Biochemist: This site on a Roseobacteraceae DUF1330 domain-containing protein mixes exposed hydrophobic side chains with charges of both signs. How can an antibody Fv cover the former while pairing the latter?

Target: MTAFVIFQEDIHDPIAFETYKNMSPASIKKYGGQFVVRGGQIDVLEGDFAHERVVVIAFPDRSAAHGWYNSVDYAEAKDLRKSISSGAAIVVATLS

Starting Fv: VH: QVQLQQPGADLVRPGVSVKLSCKASGYTLTNVWINWVKQRPGQGLEWIGMINLRKGRTRLSQKFKDKATLTVDKSSSTAYMQLSSPTSEDSAVYYCARYHIDKHRFDYWGQGTLVTVSA VL: DIVLTQSPASLTVSLGQRATISCRASKSVILGGLNFMEWYQQKPGQPPKLLIYRASNLASGIPARFSGSGSRTDFTLTINPVEADDVATYYCQQIGEYPYTFGGGTKLEIK

Modelled complex:
Amino acid sequence: MTAFVIFQEDIHDPIAFETYKNMSPASIKKYGGQFVVRGGQIDVLEGDFAHERVVVIAFPDRSAAHGWYNSVDYAEAKDLRKSISSGAAIVVATLS
Amino acid sequence: QVQLQQPGADLVRPGVSVKLSCKASGYTLTNVWINWVKQRPGQGLEWIGMINLRKGRTRLSQKFKDKATLTVDKSSSTAYMQLSSPTSEDSAVYYCARYHIDKHRFDYWGQGTLVTVSA
Amino acid sequence: DIVLTQSPASLTVSLGQRATISCRASKSVILGGLNFMEWYQQKPGQPPKLLIYRASNLASGIPARFSGSGSRTDFTLTINPVEADDVATYYCQQIGEYPYTFGGGTKLEIK
């Protein structure tokens, strides 16, 4: 059952973050992930949405999403991302 | 399309702080950092610092830490740079330039503001 | 701070010829395997215009006769063939390490 990893991010160092963007796709692909949203324009329809950037990655299932996030393949990129940005990362499942 | 609007000139008396503006327009204003660059007449370019347009996070060159203060007004999408205690050394053209994290670096520049500090 | 040394300071070439501009950094500008060197063209009374980003990528709307090469500390901007519209000053800029710094510029003249 498909799962989504959703990042909501505020970026502290834009140049270093560009390096992260170059690093991360390889491990995502290895675990069957595909970008659905990668920093697209945000139109706030209601309420306050505090974060500047949203990323949505589809994985084959929740196990693949968790496997990727905790993998050695992602670790270096993950450490960089966390050192130069703040926000939240969640996994949500779908029924389809 | 993105535009960065700067006033063309500002005449400043020594010691009287001046606040330069850079108004961003366009519909892709998230993930944008406004950078400020100084160019003295007939000389090269010097990076002052940058500010995130939506969040106000800043990074400033050490050389300018006591000279420049960067701020934003989110409601008007306007970045500001205040020059404290201006001297003749501060007479220059000051550019603002956009960096968008998902686009090209410094892909849009304002036309620059000529600051002249009179004796 | 990373110092960028451009050479030559000025360059005179004939129309249709090749112009080559060098930028040498005092320290590597590699961050995460990417070369953070930019090239700009500036004409009098105008802001700088981005030509090349990350050492070798042509910016949008820039003619293919502009190209960039190099890595780590040694970078080159090539204009081939040179056209009349290319009369300008050219700057390199590193953005791999704070503070970002520019080269001293190279003036290109024709004839």

Structural biologist: All structures and outcomes here are computed, and none has been checked by experiment. Numbering is sequential along each chain, and residues without a heavy-chain or light-chain label are the target's.

Biochemist: Heavy-chain Tyr99 packs against Pro14 and Ile15 and hydrogen-bonds to Glu18. Does serine in its place improve binding?

Structural biologist: No, predicted binding stays about the same. Serine makes no lasting contact, but heavy-chain His104 picks up Pro14, perhaps compensating. The starting design remains the current lead.

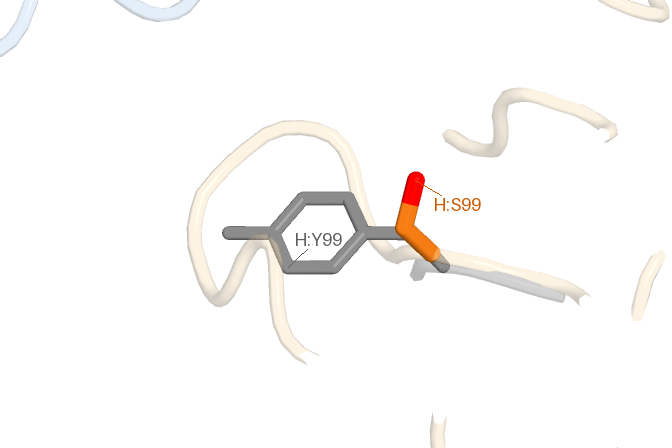
Serine at heavy-chain 99, with no target residue close enough to draw; close-ups show old side chains gray, new ones orange and target residues blue. The close-ups each come from a single predicted structure, whose polar contacts are dashed; the text goes by what most predictions agree on, which may be fewer bonds.

Biochemist: Better or worse with glutamate in place of heavy-chain Tyr27, whose backbone bonds to Gln41, and isoleucine in place of heavy-chain Arg57, which packs and hydrogen-bonds with His12?

Structural biologist: Neither; modelled binding looks about equal. Glutamate finds no steady partner, while isoleucine still covers His12, so both lost bonds seem dispensable.

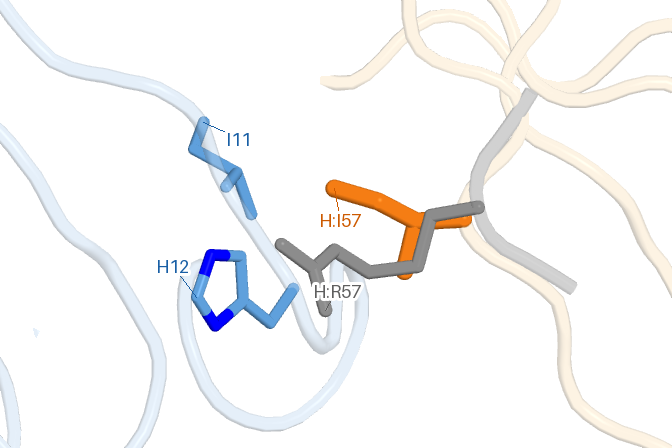
Isoleucine at heavy-chain 57, with Ile11 and His12.

Biochemist: Heavy-chain Asn31 and Asn52 both hydrogen-bond to Glu52, the former through its backbone. What do leucine and tryptophan in their respective places do?

Structural biologist: They severely erode predicted binding. No reliable pose emerges; hydrophobic bulk may suit this acidic spot poorly.

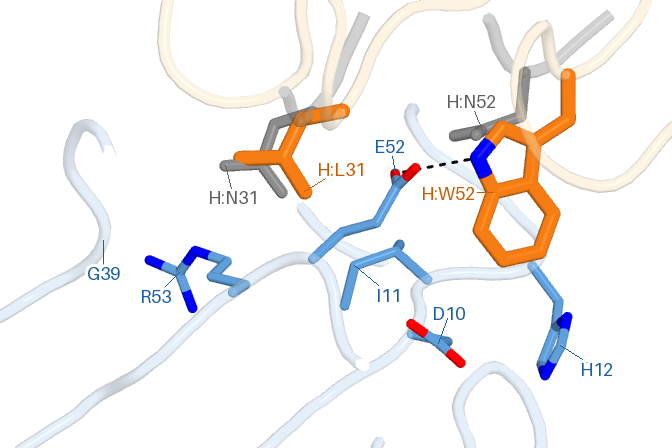
Leucine and tryptophan at heavy-chain 31 and 52, with Asp10, His12, Glu52 and Arg53.

Biochemist: Would histidine in place of heavy-chain Asn52, plus tyrosine in place of light-chain Leu31, whose backbone bonds to Thr19, destabilise the complex?

Structural biologist: Yes, it is predicted to be less stable. Histidine merely leans on Glu52 and tyrosine grazes Thr19. Either lost hydrogen bond could be responsible.

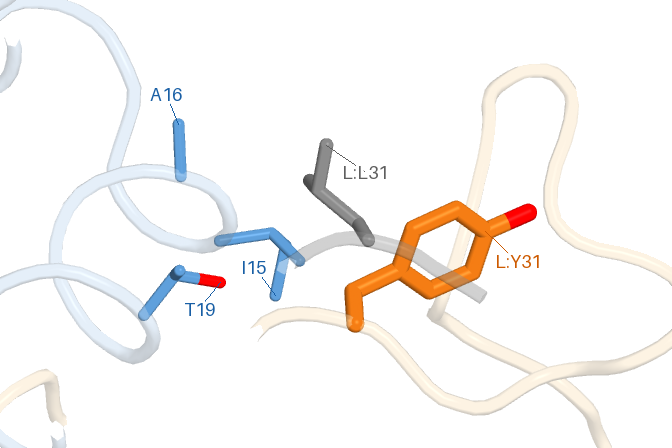
Tyrosine at light-chain 31, with Ile15, Ala16 and Thr19.

Biochemist: Evaluate arginine alone in place of heavy-chain Asn31, which sits against Glu52.

Structural biologist: Computed affinity decreases. The pose is uncertain, but arginine may be too large here despite its complementary charge.

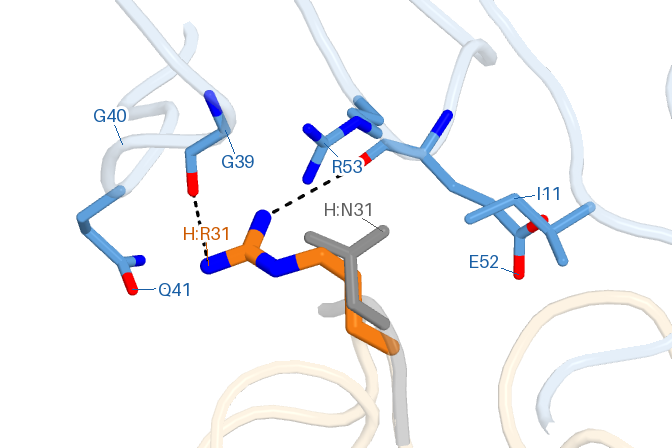
Arginine at heavy-chain 31, with Gln41, Glu52 and Arg53.

Biochemist: Heavy-chain Ile101 packs on Ile11, Pro14 and Phe17; heavy-chain Arg105 touches Ile15 and pairs with Glu18. Is binding worse with methionine and phenylalanine in their respective places?

Structural biologist: Yes, it is predicted to be worse. Phenylalanine cannot form that salt bridge, but without a trustworthy pose the cause stays open.

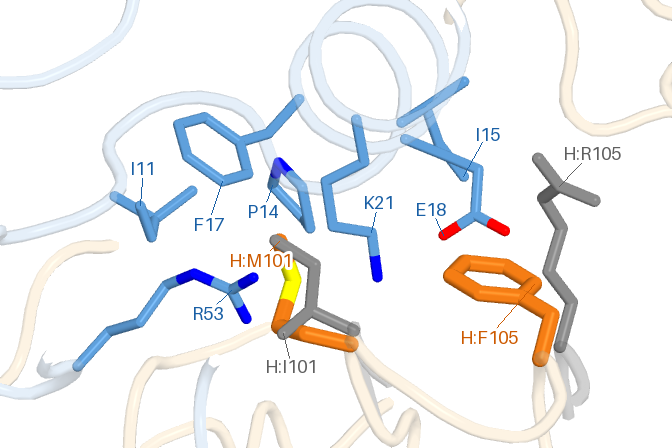
Methionine and phenylalanine at heavy-chain 101 and 105, with Ile11, Ile15, Phe17 and Glu18.

Biochemist: Does asparagine in place of heavy-chain Arg54, which bonds to the Phe49 backbone, help?

Structural biologist: No, expected binding hardly changes. Asparagine bonds to Glu52 while heavy-chain Asn31 loses its bond there, apparently an even trade.

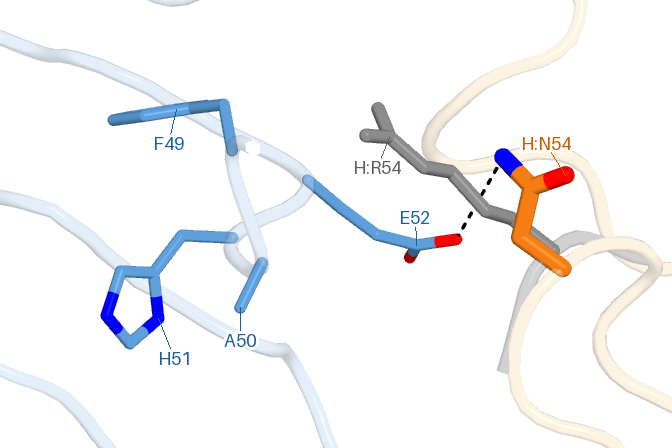
Asparagine at heavy-chain 54, with Phe49, Ala50, His51 and Glu52.

Biochemist: Tell me how tyrosine fares in place of light-chain Phe36, which rests on Ile15.

Structural biologist: Better, by prediction, and it becomes the current lead. Tyrosine packs and hydrogen-bonds with Glu18, and light-chain Tyr98 gains a bond to the Ile15 backbone. The added hydroxyl probably gives the carboxylate a donor while preserving the ring.

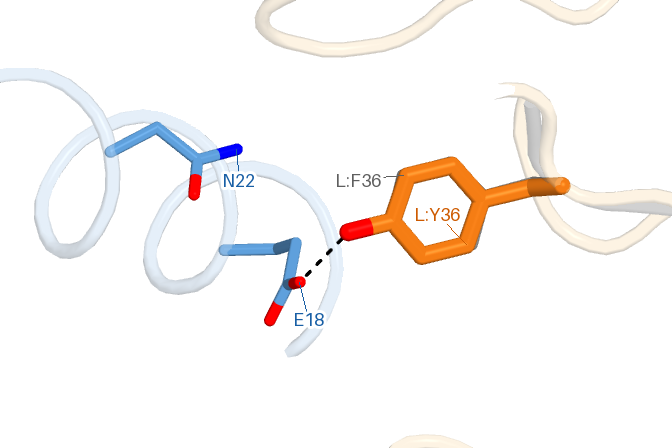
Tyrosine at light-chain 36, with Glu18 and Asn22.

Biochemist: Explain the effect of isoleucine in place of heavy-chain Met50, against Pro14, with tyrosine in place of heavy-chain Asn52, bonded to Glu52.

Structural biologist: Modelled binding falls sharply, leaving no dependable pose. Every ring tried at heavy-chain 52 accompanies a loss, suggesting limited room, though none comes alone.

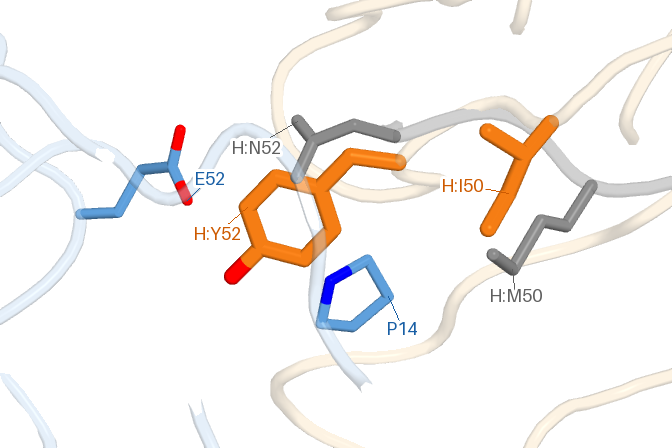
Isoleucine and tyrosine at heavy-chain 50 and 52, with Pro14 and Glu52.

Biochemist: Light-chain Tyr98 packs and hydrogen-bonds with both Asp13 and Ile15. Would tryptophan in its place, with histidine in place of heavy-chain Asn31 beside Glu52, destabilise the complex?

Structural biologist: Yes, predicted stability drops steeply. The pose is too uncertain to apportion blame.

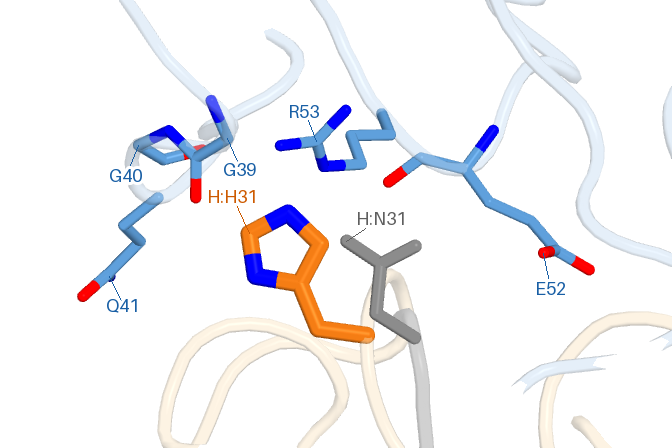
Histidine at heavy-chain 31, with Gln41, Glu52 and Arg53.

Biochemist: Evaluate tryptophan alone in place of light-chain Tyr98, the partner of Asp13 and Ile15.

Structural biologist: Computed affinity decreases greatly, so this edit could explain the preceding loss. Tryptophan keeps Ile15 packing but neither hydrogen bond, suggesting that tyrosine's polar contacts matter.

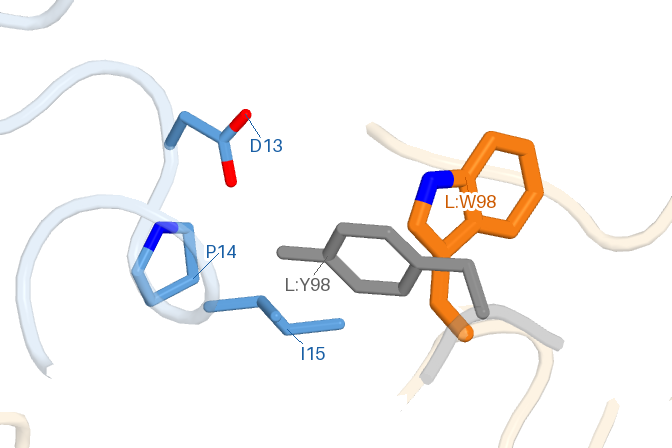
Tryptophan at light-chain 98, with Asp13, Pro14 and Ile15.

Biochemist: Is binding worse with arginine in place of heavy-chain Thr30, against Glu52, and glutamine in place of light-chain Gly32, which brushes Asn22?

Structural biologist: No, it is predicted to be better, and both edits join the current lead. Arginine packs on Ile42 and Glu52 and bonds to the Phe49 and His51 backbones; glutamine lies against Thr19, Asn22 and Met23. Their reach plausibly outweighs polar contacts lost elsewhere, though neither can take sole credit.

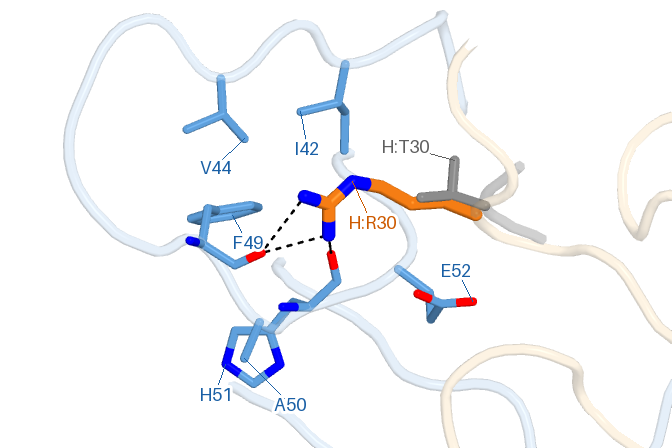
Arginine at heavy-chain 30, with Ile42, Phe49, His51 and Glu52.

Biochemist: Does it help to put valine in place of heavy-chain Ile101, on Ile11, Pro14 and Phe17, and glycine in place of light-chain Tyr98, on Asp13 and Ile15?

Structural biologist: No, modelled binding is worse. Valine bonds to Lys21 through its backbone but packs only on Ile11, and glycine scarcely reaches Ile15. Both probably leave surface uncovered.

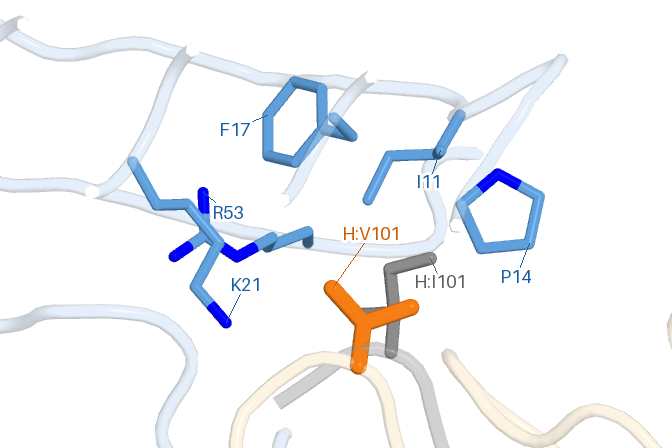
Valine at heavy-chain 101, with Ile11, Pro14, Phe17 and Lys21.

Biochemist: Better or worse with glycines in place of heavy-chain Asn31, on Glu52 and Arg53, and heavy-chain His104, on Ile15 and Glu18?

Structural biologist: Better, as computed, and both enter the current lead. The first glycine keeps the backbone bond to Glu52; the second only skims Glu18 and Lys21. Heavy-chain Asn52 regains its Glu52 bond, and heavy-chain Asp102 trades its Lys21 salt bridge for backbone bonds with Lys21 and Gly40. Either glycine may let the loops settle better.

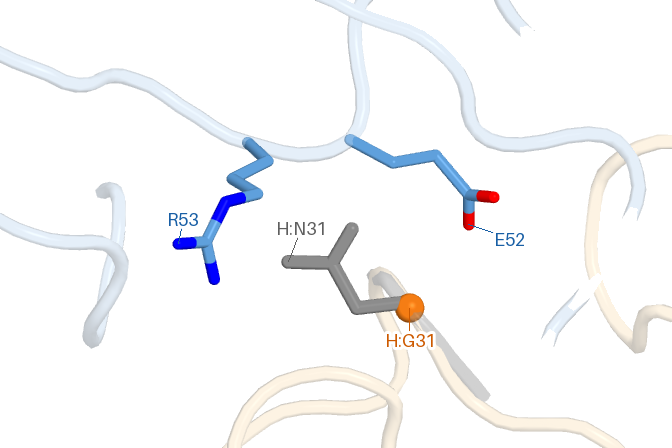
Glycine at heavy-chain 31, with Glu52 and Arg53.

Biochemist: What about valine in place of heavy-chain Arg30, bonded to Phe49 and His51, with phenylalanine in place of light-chain Tyr98, bonded to Asp13 and Ile15?

Structural biologist: That badly erodes predicted binding. Valine still packs on Ile42 and Glu52, and phenylalanine on Pro14 and Ile15, but those hydrogen bonds vanish. Packing alone seems insufficient.

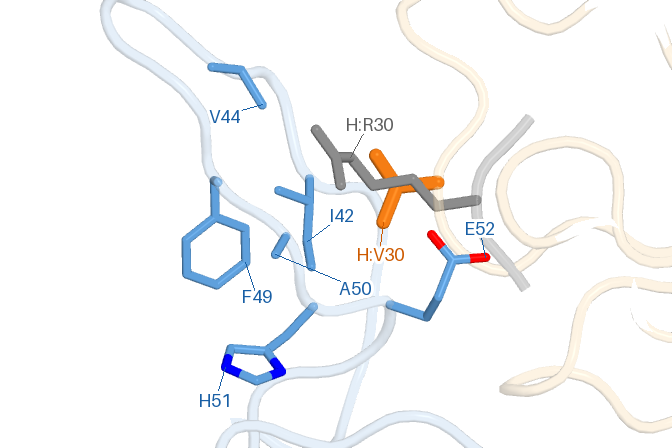
Valine at heavy-chain 30, with Ile42, Phe49, His51 and Glu52.

Biochemist: Would restoring threonine in place of heavy-chain Arg30, which spans Ile42 to Glu52, and glycine in place of light-chain Gln32, on Asn22 and Met23, destabilise the complex?

Structural biologist: Yes, markedly, in the prediction. Threonine touches only Glu52, and glycine offers just a backbone bond to Asn22. That supports the longer pair without separating their contributions.

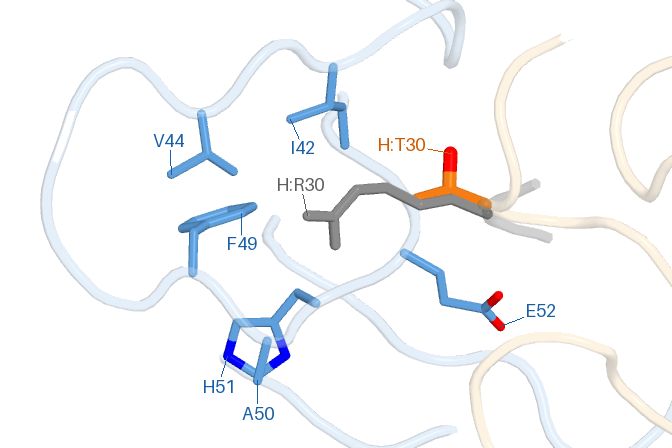
Threonine at heavy-chain 30, with Ile42, Phe49, His51 and Glu52.

Biochemist: Evaluate glutamine in place of heavy-chain Tyr27, now packed on Gln41, with methionine in place of heavy-chain Gly31, whose backbone bonds to Glu52.

Structural biologist: Expected affinity decreases. Glutamine has no stable contact. Methionine keeps the backbone bond and packs on Gly39, Glu52 and Arg53, but heavy-chain Asp102 loses Gly40. Since losing that tyrosine is tolerated in an earlier design, crowding by methionine is the likelier cause.

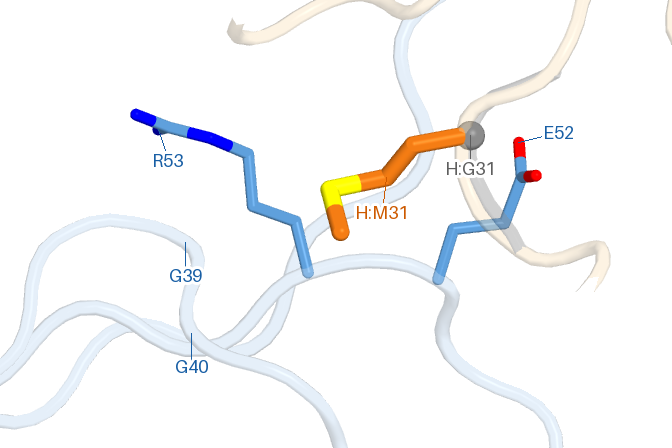
Methionine at heavy-chain 31, with Gly39, Gly40, Glu52 and Arg53.

Biochemist: Heavy-chain Asp102 pairs with Arg53 and bonds to Gly40 and Lys21; light-chain Leu34 touches Asn22. Is binding worse with tyrosine in place of each?

Structural biologist: Yes, modelled binding is worse. The light-chain tyrosine still touches Asn22. The heavy-chain one keeps Lys21 and packs on Arg38 and Gly39, but forfeits the salt bridge and Gly40 bond, which probably costs more.

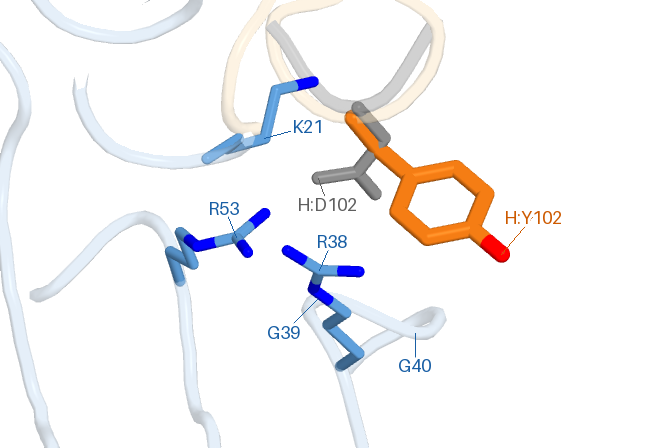
Tyrosine at heavy-chain 102, with Lys21, Arg38, Gly39, Gly40 and Arg53.

Biochemist: Which design is best overall?

Structural biologist: The current lead, carrying heavy-chain Arg30, Gly31 and Gly104 and light-chain Gln32 and Tyr36. It has a confidently modelled interface and is predicted to bind far better than the start.

Its sequence: VH: QVQLQQPGADLVRPGVSVKLSCKASGYTLRGVWINWVKQRPGQGLEWIGMINLRKGRTRLSQKFKDKATLTVDKSSSTAYMQLSSPTSEDSAVYYCARYHIDKGRFDYWGQGTLVTVSA VL: DIVLTQSPASLTVSLGQRATISCRASKSVILQGLNYMEWYQQKPGQPPKLLIYRASNLASGIPARFSGSGSRTDFTLTINPVEADDVATYYCQQIGEYPYTFGGGTKLEIK

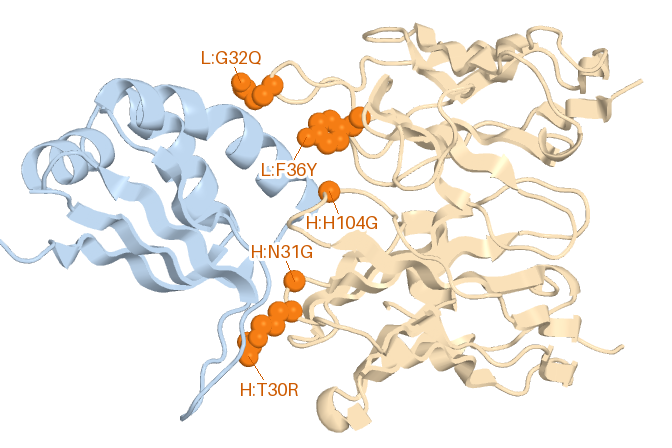
The final complex, with the target pale blue, the binder pale orange and changed side chains as orange spheres.

Biochemist: So what does this target want?

Structural biologist: The predictions favor hydrophobic cover joined to well-placed hydrogen bonds. The clearest evidence, from single edits, is for tyrosine at light-chain 36, facing Glu18, and at light-chain 98, facing Asp13 and Ile15.

Paired edits suggest long polar side chains at the edges: heavy-chain Arg30 for the Phe49 and His51 backbones, and light-chain Gln32 for Asn22 and Met23. They also favor heavy-chain Ile101 over Ile11 and Phe17, heavy-chain Asp102 against Arg53, compact heavy-chain Asn52 beside Glu52, and glycines at heavy-chain 31 and 104. Heavy-chain 27, 54, 57 and 99 appear more tolerant.

The predictions argue against bulk at heavy-chain 31 and 52, and against trading the polar contacts of heavy-chain Arg30, heavy-chain Asp102 or light-chain Tyr98 for packing alone.